Fitting a nanobody to FtsJ from Cohnella

This site on the Cohnella cell division protein FtsJ mixes greasy methionine, proline and tyrosine side chains with positively charged arginines and lysines. A binder must shield nonpolar surface from water without stranding the charges beside it. Every structure and binding effect described here is computed, and none is measured.

Target sequence: MKNLFLDDKRVAPDGYVLVKSVRQCIEYLERNAVARLSLDYNLGKNKPKGYRVALYMVRRKKFPPHITIHSNSPRGRMKMYRLLARHKPKGVSLEIRPLPTPLK

Starting nanobody: QVQLVETGGGLVQAGGSLRLSCAASGRTFSINTMAWFRQAPGTEREFVALILRDGFTGYADSVKGRFVISRDNDKNMAYLQMNSLKSEDTAIYYCGAEHSNGSDDSDDDSSKIYWGQGTQVTVSS

Folding the sequences together gives this model.
Amino acid sequence: MKNLFLDDKRVAPDGYVLVKSVRQCIEYLERNAVARLSLDYNLGKNKPKGYRVALYMVRRKKFPPHITIHSNSPRGRMKMYRLLARHKPKGVSLEIRPLPTPLK
Amino acid sequence: QVQLVETGGGLVQAGGSLRLSCAASGRTFSINTMAWFRQAPGTEREFVALILRDGFTGYADSVKGRFVISRDNDKNMAYLQMNSLKSEDTAIYYCGAEHSNGSDDSDDDSSKIYWGQGTQVTVSS
Repeated sequence: MKNLFLDDKRVAPDGYVLVKSVRQCIEYLERNAVARLSLDYNLGKNKPKGYRVALYMVRRKKFPPHITIHSNSPRGRMKMYRLLARHKPKGVSLEIRPLPTPLK
Repeated sequence: QVQLVETGGGLVQAGGSLRLSCAASGRTFSINTMAWFRQAPGTEREFVALILRDGFTGYADSVKGRFVISRDNDKNMAYLQMNSLKSEDTAIYYCGAEHSNGSDDSDDDSSKIYWGQGTQVTVSS
């Protein structure tokens, strides 16, 4: 299984695959088994927000077993957290990382 | 702009309880998120629990059912009731706080989280 890091600016941590857009993230999730997913909210000016990846997971009822929200946007982070916390099944871990904390 | 002071840490036997307090001062009226994180030696700072101004709470799976976060908006306090403590709960516990941003469309990846100095919790077996 793979570890996936959604971020348009930061370098992915060791052992993570970097995707830079909602589209790339969703395509990867559709084609690969993902153990750990780390989501950013803001993915560039006028780009779809990471919230759409969270919404995809809820709509498809398909969750990686470990989800981290590493966004620096307070409103975006909590928007994703509320959605995922409300809909995730038991056994899916959901965590927040404040920036600039490394993912190690 | 915001200062946070944690109290209530200490040494406790496994199975015991502690209550941590976090007092916020300064420009507190717009603080939406108050949270607890913890860090054991040689590890990253780990999410424990959060509480929003409207009372919404969230917990890390490792503490869910054992820890209870609460807040008093009038006193600008957050509390972490820690029950059924285990040796793996040993860490420095940090209170964090964060203002509301006015826009979801910000591309700024650097927001300011205010941290306290931390309080040591040690759980002996």

Numbering runs sequentially along each chain, not by an antibody scheme. Swaps are always in the binder, whose variable loops are CDR1, CDR2 and CDR3, and target residues are labelled as such. Each candidate is built from and compared with the current lead, initially the starting nanobody.

Does binding rise after L to K at position 50, D to N at position 109 and S to R at position 111? Prediction: No, it falls sharply, and no reliable complex emerges. L50 in CDR2 rests against target M78 and Y81, where burying lysine's charge is probably costly. The other two original residues only graze the target.

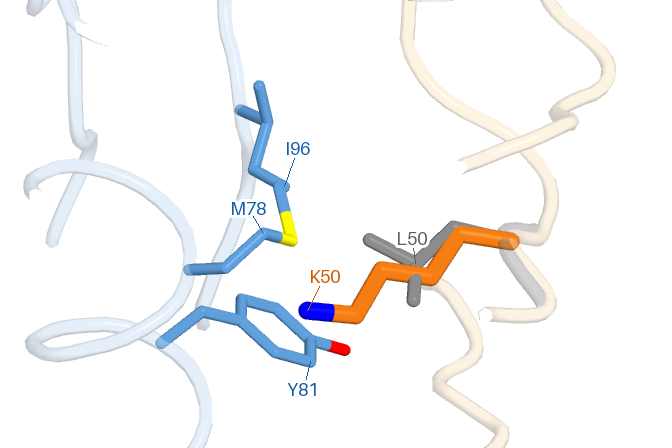
L to K at position 50, overlaid on the earlier pose, with the old side chain gray, the new one orange and target M78, Y81 and I96 blue. The close-ups each come from a single predicted structure, whose polar contacts are dashed; the discussion ignores those that don't recur across predictions.

Is the candidate with T to S at position 33 and D to Y at position 54 better, worse or the same? Prediction: Much worse, with an uncertain placement. T33 only brushes target M78, but D54 forms a salt bridge with target R82, a pairing of opposite charges that tyrosine cannot supply.

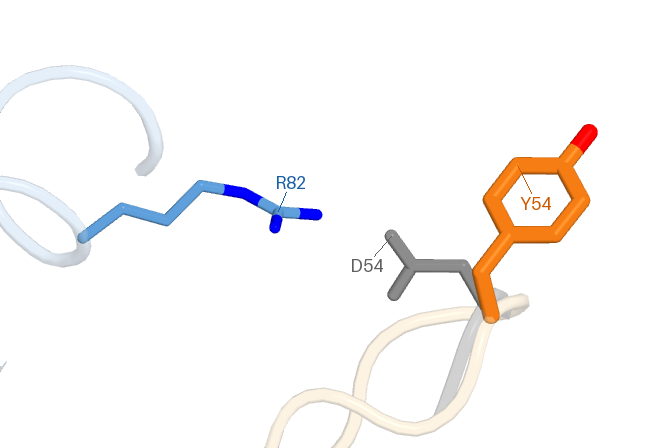
D to Y at position 54, overlaid on the earlier pose beside target R82.

Do S to G at position 100, N to D at position 101 and S to E at position 106 enhance binding? Prediction: No, binding is about unaltered, and the current lead stays. Position 101 gives up target P74 and R75, while position 106 trades a backbone hydrogen bond to target N42 for glancing contacts. Position 100 has no steady partner either way. Added negative charge near a positive surface may offset the losses.

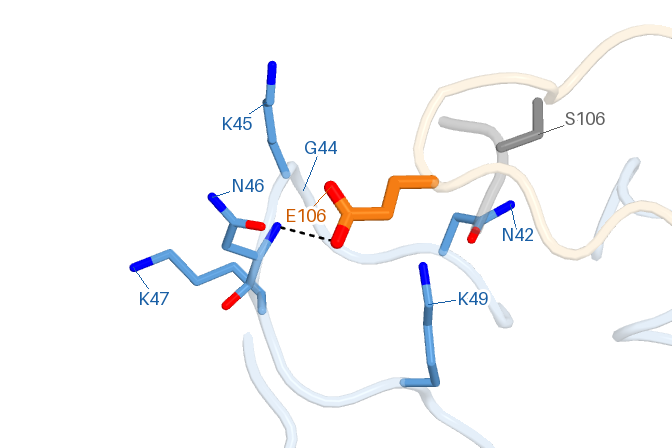
S to E at position 106, near target N42, G44, K45 and K49.

Does binding rise after L to Y at position 50, N to S at position 101 and D to Q at position 104? Prediction: No, it drops steeply, leaving no trustworthy pose. Tyrosine may crowd the space against target M78 and Y81, though the contacts of N101 with target P74 and R75, and of D104 with target Y41, are also at stake.

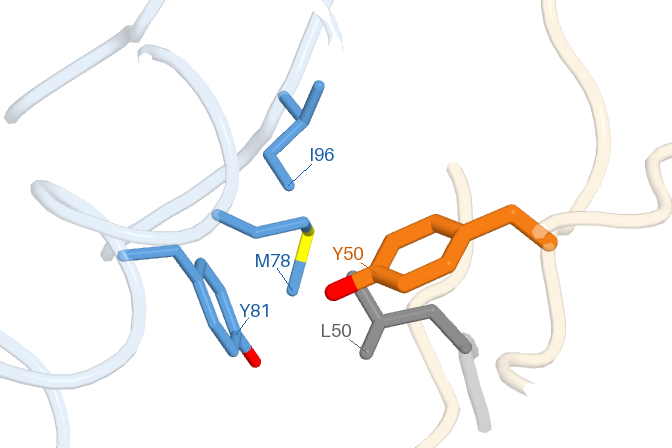
L to Y at position 50, with target M78, Y81 and I96.

How does the candidate with T to S at position 33 and L to F at position 52 compare? Prediction: Far worse, with no dependable placement. L52 lies on target M78, where a rigid ring may fit poorly. However, both candidates carrying S33 fare badly, so that swap could also contribute.

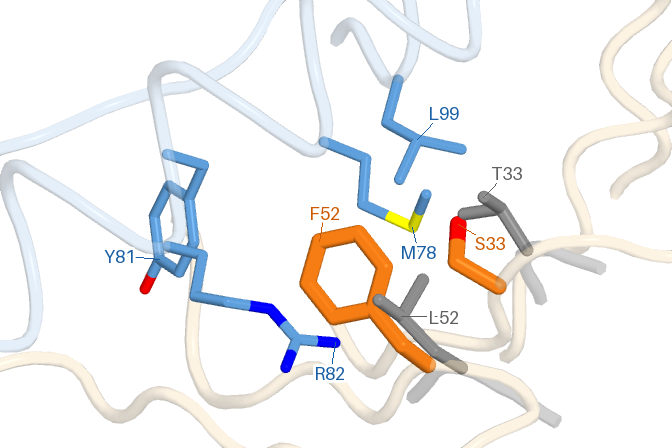
L to F at position 52 and T to S at position 33, near target M78, Y81 and R82.

Do G to L at position 58, S to L at position 106 and S to Y at position 110 enhance binding? Prediction: No, they greatly reduce it, and the pose is unresolved. The original small residues sit beside target Y81, N42 and N72, respectively. Bulky replacements may lack room or cover polar groups that prefer water.

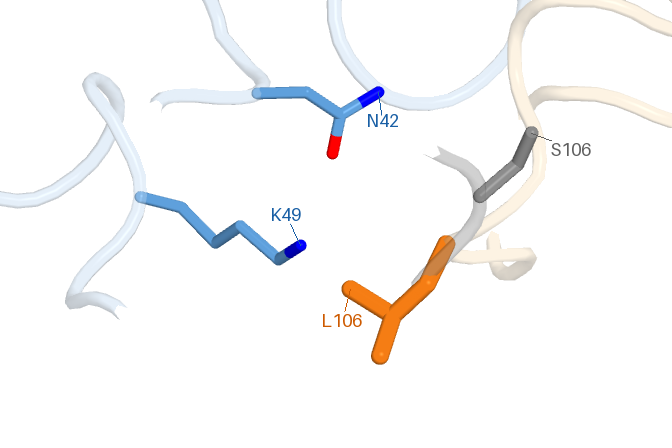
S to L at position 106, overlaid on the earlier pose near target N42 and K49.

Does binding rise after D to G at position 54, G to R at position 58 and E to D at position 98? Prediction: No, it falls heavily, without a credible complex. Glycine removes the acid paired with target R82, and aspartate shortens the one paired with target R77. The new arginine may also be repelled by this positive helix.

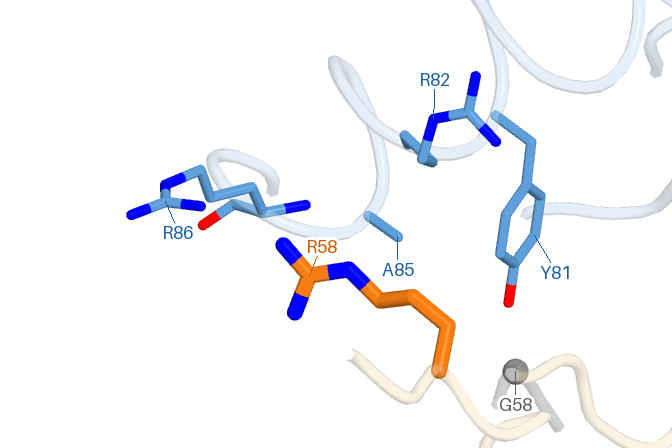
G to R at position 58, with target Y81, R82, A85 and R86.

Is the candidate with S to G at position 30, T to M at position 33 and S to E at position 106 better, worse or the same? Prediction: Better, and it becomes the current lead. The longer, nonpolar M33 reaches target I96, E106 hydrogen bonds to target Y41, and position 30 still has no steady contact. The pose shifts, pairing D107 with target K49 and D109 with target S73 and R75, while F47 leaves target Y81. No single swap can take the credit.

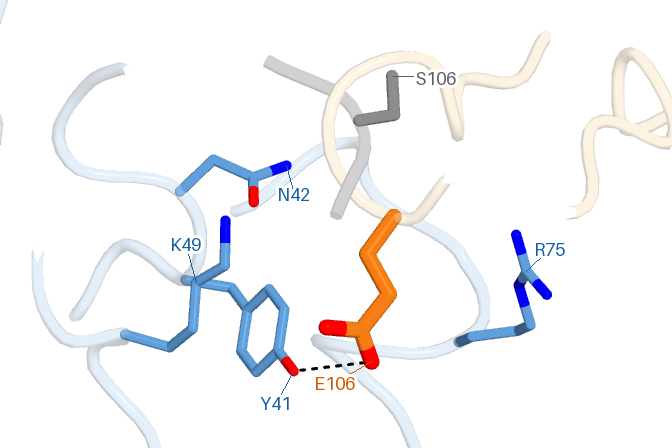
S to E at position 106, with target Y41, N42, K49 and R75.

Do G to D at position 58 and I to L at position 113 enhance binding? Prediction: No, they reduce it severely. D58 gains a hydrogen bond to target Y81, and position 113 moves from target P98 to P100. But the binder shifts, pulling M33 and F37 off target I96 and breaking the E44 salt bridge to target R97. Those losses probably outweigh the new bond.

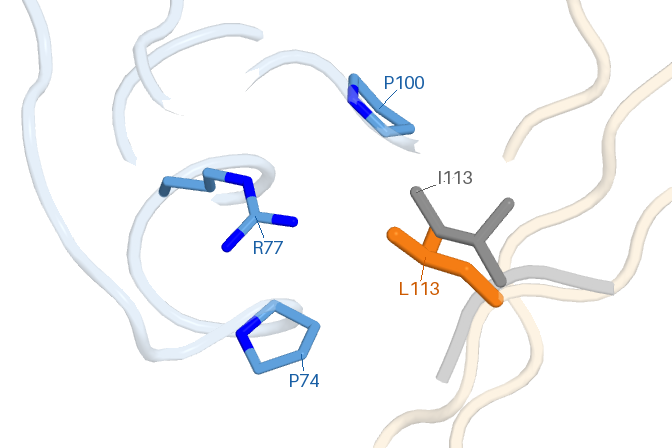
I to L at position 113 near target P74, R77 and P100, with the old binder overlaid on the new pose.

Does binding rise after F to L at position 56 and D to L at position 105? Prediction: No, it falls sharply, and the binder sits differently. The F56 ring covers target M78, Y81 and R82, whereas leucine meets target Y81 and A85. Position 105 leaves the edge of target R75 for target R59 and H87, so these new contacts reflect a relocated binder.

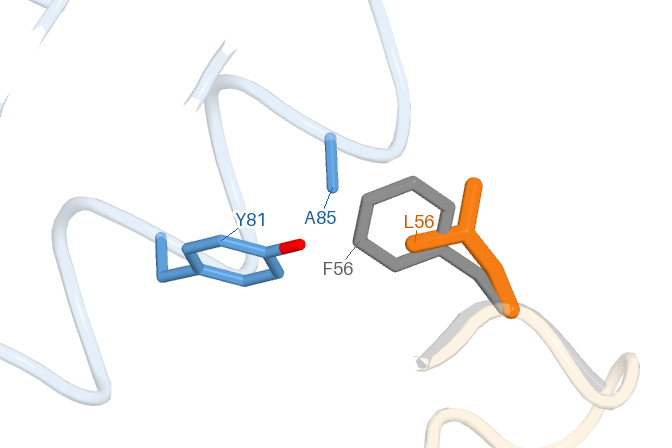
F to L at position 56 near target Y81 and A85, with the old binder overlaid on the new pose.

How does the candidate with F to Y at position 56 and D to G at position 109 compare? Prediction: Much worse, with no reliable pose. Glycine cannot keep the D109 hydrogen bond to target S73 or its salt bridge to target R75. Tyrosine keeps the ring that lies on the target helix, and the effect of its added hydroxyl cannot be separated out.

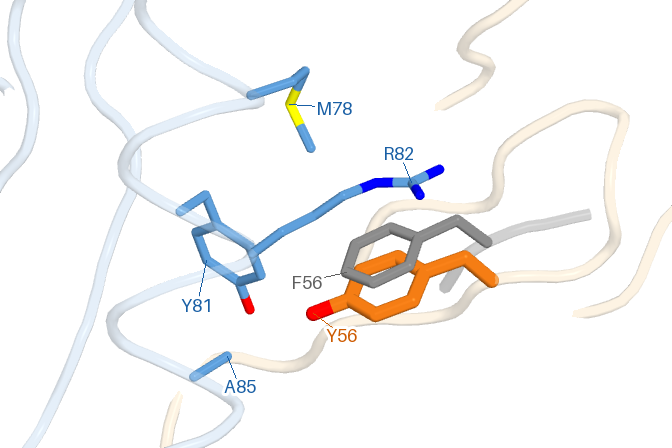
F to Y at position 56, with target M78, Y81, R82 and A85.

Do L to V at position 52 and N to D at position 101 enhance binding? Prediction: Yes, and both are carried forward. Valine still touches target M78, and position 101 has no steady partner before or after, so local contacts do not explain the gain. In the shifted pose, D104 forms a salt bridge with target R75, E106 moves from target Y41 to G44 and K45, and D107 releases target K49.

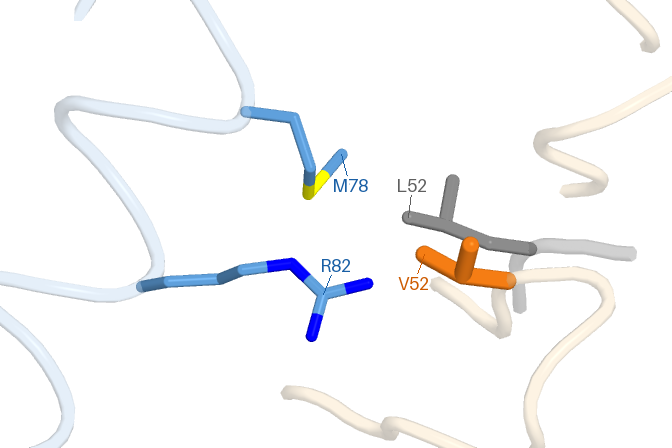
L to V at position 52, beside target M78 and R82.

Does binding rise after V to A at position 52, G to Y at position 102 and D to E at position 109? Prediction: No, it drops steeply. Alanine only skims target M78 and R82, suggesting it is too short to pack well. Y102 finds no steady partner, and position 109 stays marginal. The pose shifts, returning E106 to target Y41 at the expense of target G44, K45 and N46.

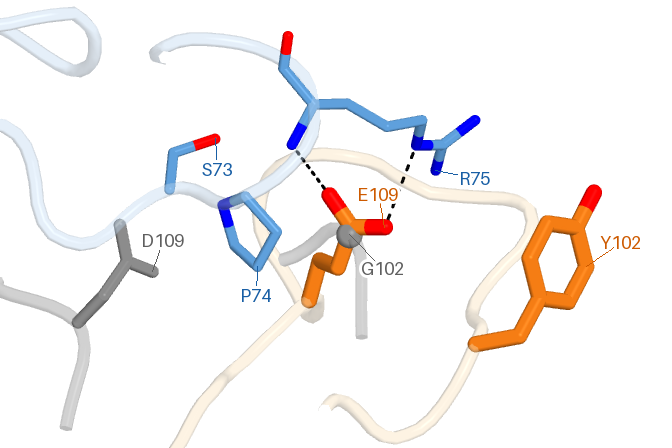
D to E at position 109 and G to Y at position 102 near target S73, P74 and R75, with the old binder overlaid on the new pose.

Is the candidate with L to Y at position 50, D to L at position 104 and D to Y at position 108 better, worse or the same? Prediction: Far worse, with an uncertain placement. Tyrosine may again crowd the nonpolar patch, and L104 cannot pair with the charge of target R75. D108 has only a faint contact with target N42 to lose.

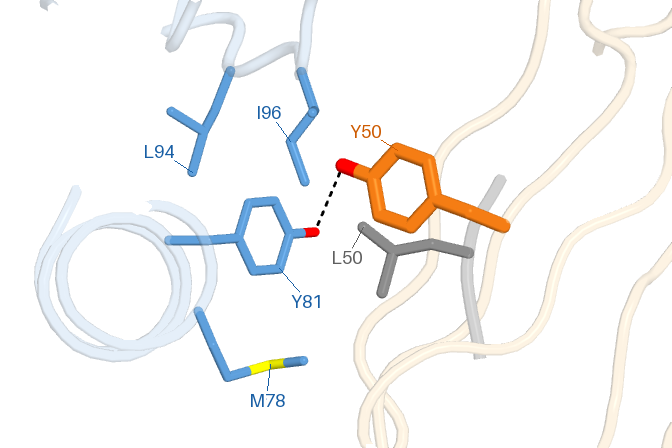
L to Y at position 50, with target M78, Y81, L94 and I96.

Do D to R at position 104, D to N at position 108 and D to L at position 109 enhance binding? Prediction: No, they greatly reduce it. L109 settles against target S73 and P74, but R104 loses the salt bridge to target R75, and N108 makes no steady contact. Removing three acids and adding a base probably weakens attraction to this positive surface.

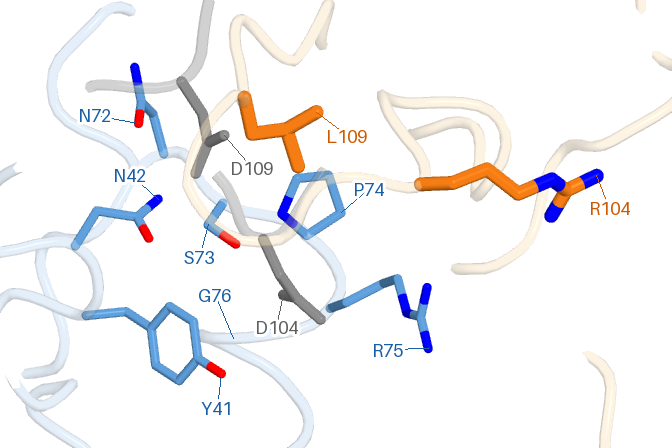
D to L at position 109 and D to R at position 104, near target Y41, S73, P74 and R75.

Does binding rise after V to L at position 52, S to G at position 100 and S to D at position 110? Prediction: Yes, it rises, making this the current lead. The restored leucine keeps contact with target M78, while G100 and D110 have no steady partners. D104 exchanges its salt bridge to target R75 for a hydrogen bond to target Y41, and F56 leaves target M78. These contacts offer no clear explanation, though loop flexibility or overall charge may help.

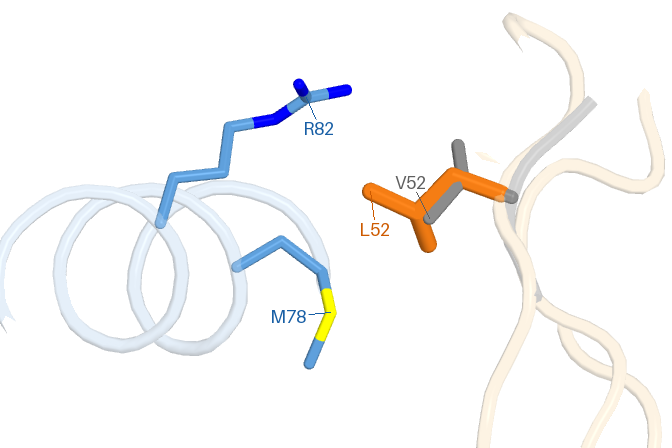
V to L at position 52, beside target M78 and R82.

How does the candidate with L to I at position 50 and D to L at position 105 compare? Prediction: Much worse, in a different pose. L50 spans target M78, Y81 and I96, but isoleucine, which branches nearer the backbone, keeps only target Y81. L105 again makes a backbone hydrogen bond to target R59, so it may be driving the relocation.

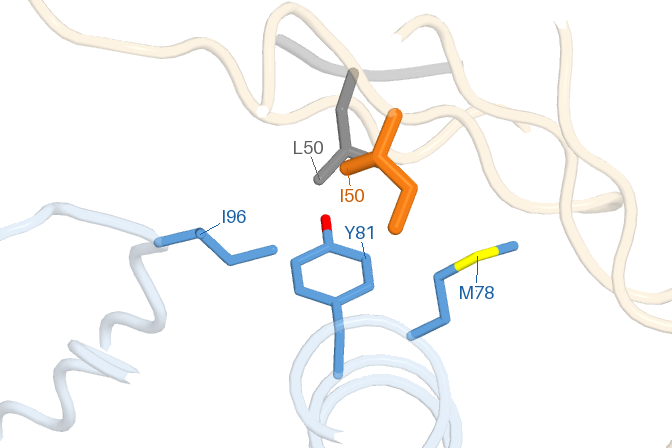
L to I at position 50, with target M78, Y81 and I96.

Do L to A at position 50, G to E at position 102 and D to R at position 105 enhance binding? Prediction: No, they reduce it severely, leaving no credible complex. Alanine probably leaves a gap over target M78, Y81 and I96, and R105 may be repelled by target K49. An acid at position 102, near target R75, does not rescue the candidate.

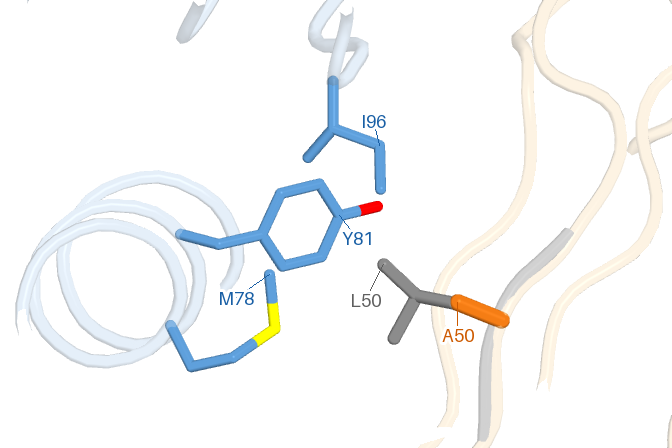
L to A at position 50, overlaid on the earlier pose with target M78, Y81 and I96.

The best design overall carries G30, M33, G100, D101, E106 and D110, with its original L52 restored. It is predicted to bind far better than the start, through a confidently modelled interface.

Final sequence: QVQLVETGGGLVQAGGSLRLSCAASGRTFGINMMAWFRQAPGTEREFVALILRDGFTGYADSVKGRFVISRDNDKNMAYLQMNSLKSEDTAIYYCGAEHGDGSDDEDDDDSKIYWGQGTQVTVSS

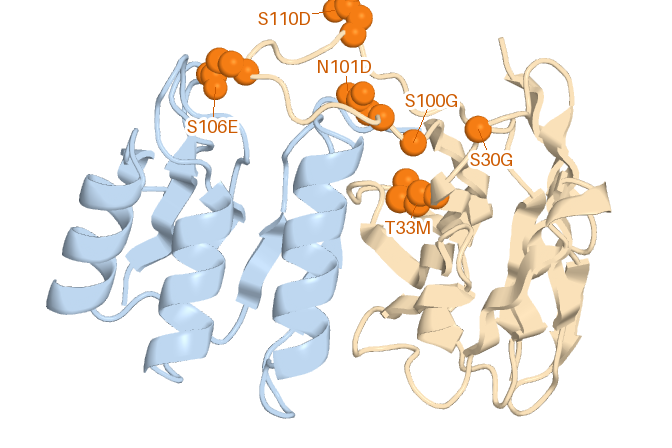
The whole final complex, with the target pale blue, the binder pale orange and side chains that differ from the start as orange spheres.

The predictions favor a closely fitted nonpolar center: M33 and L50 against target M78 and I96, leucine or valine at position 52 on target M78, and F56 on target Y81 and R82. Framework F37 and F47 add cover over target I96. Around that center they favor acids, with E44, D54, E98 and E106 pairing with target R97, R82, R77 and K49, respectively, and D104 and D108 hydrogen bonding to target Y41 and N42. Every improvement adds an acid to CDR3, although added acid alone does not guarantee a gain.

The predictions argue against replacing L50, putting alanine or phenylalanine at position 52, enlarging G58, or stripping acids from position 54 or CDR3. Because the swaps always come in groups, these preferences are inferences, but together they favor snug hydrophobic packing bordered by negative charge.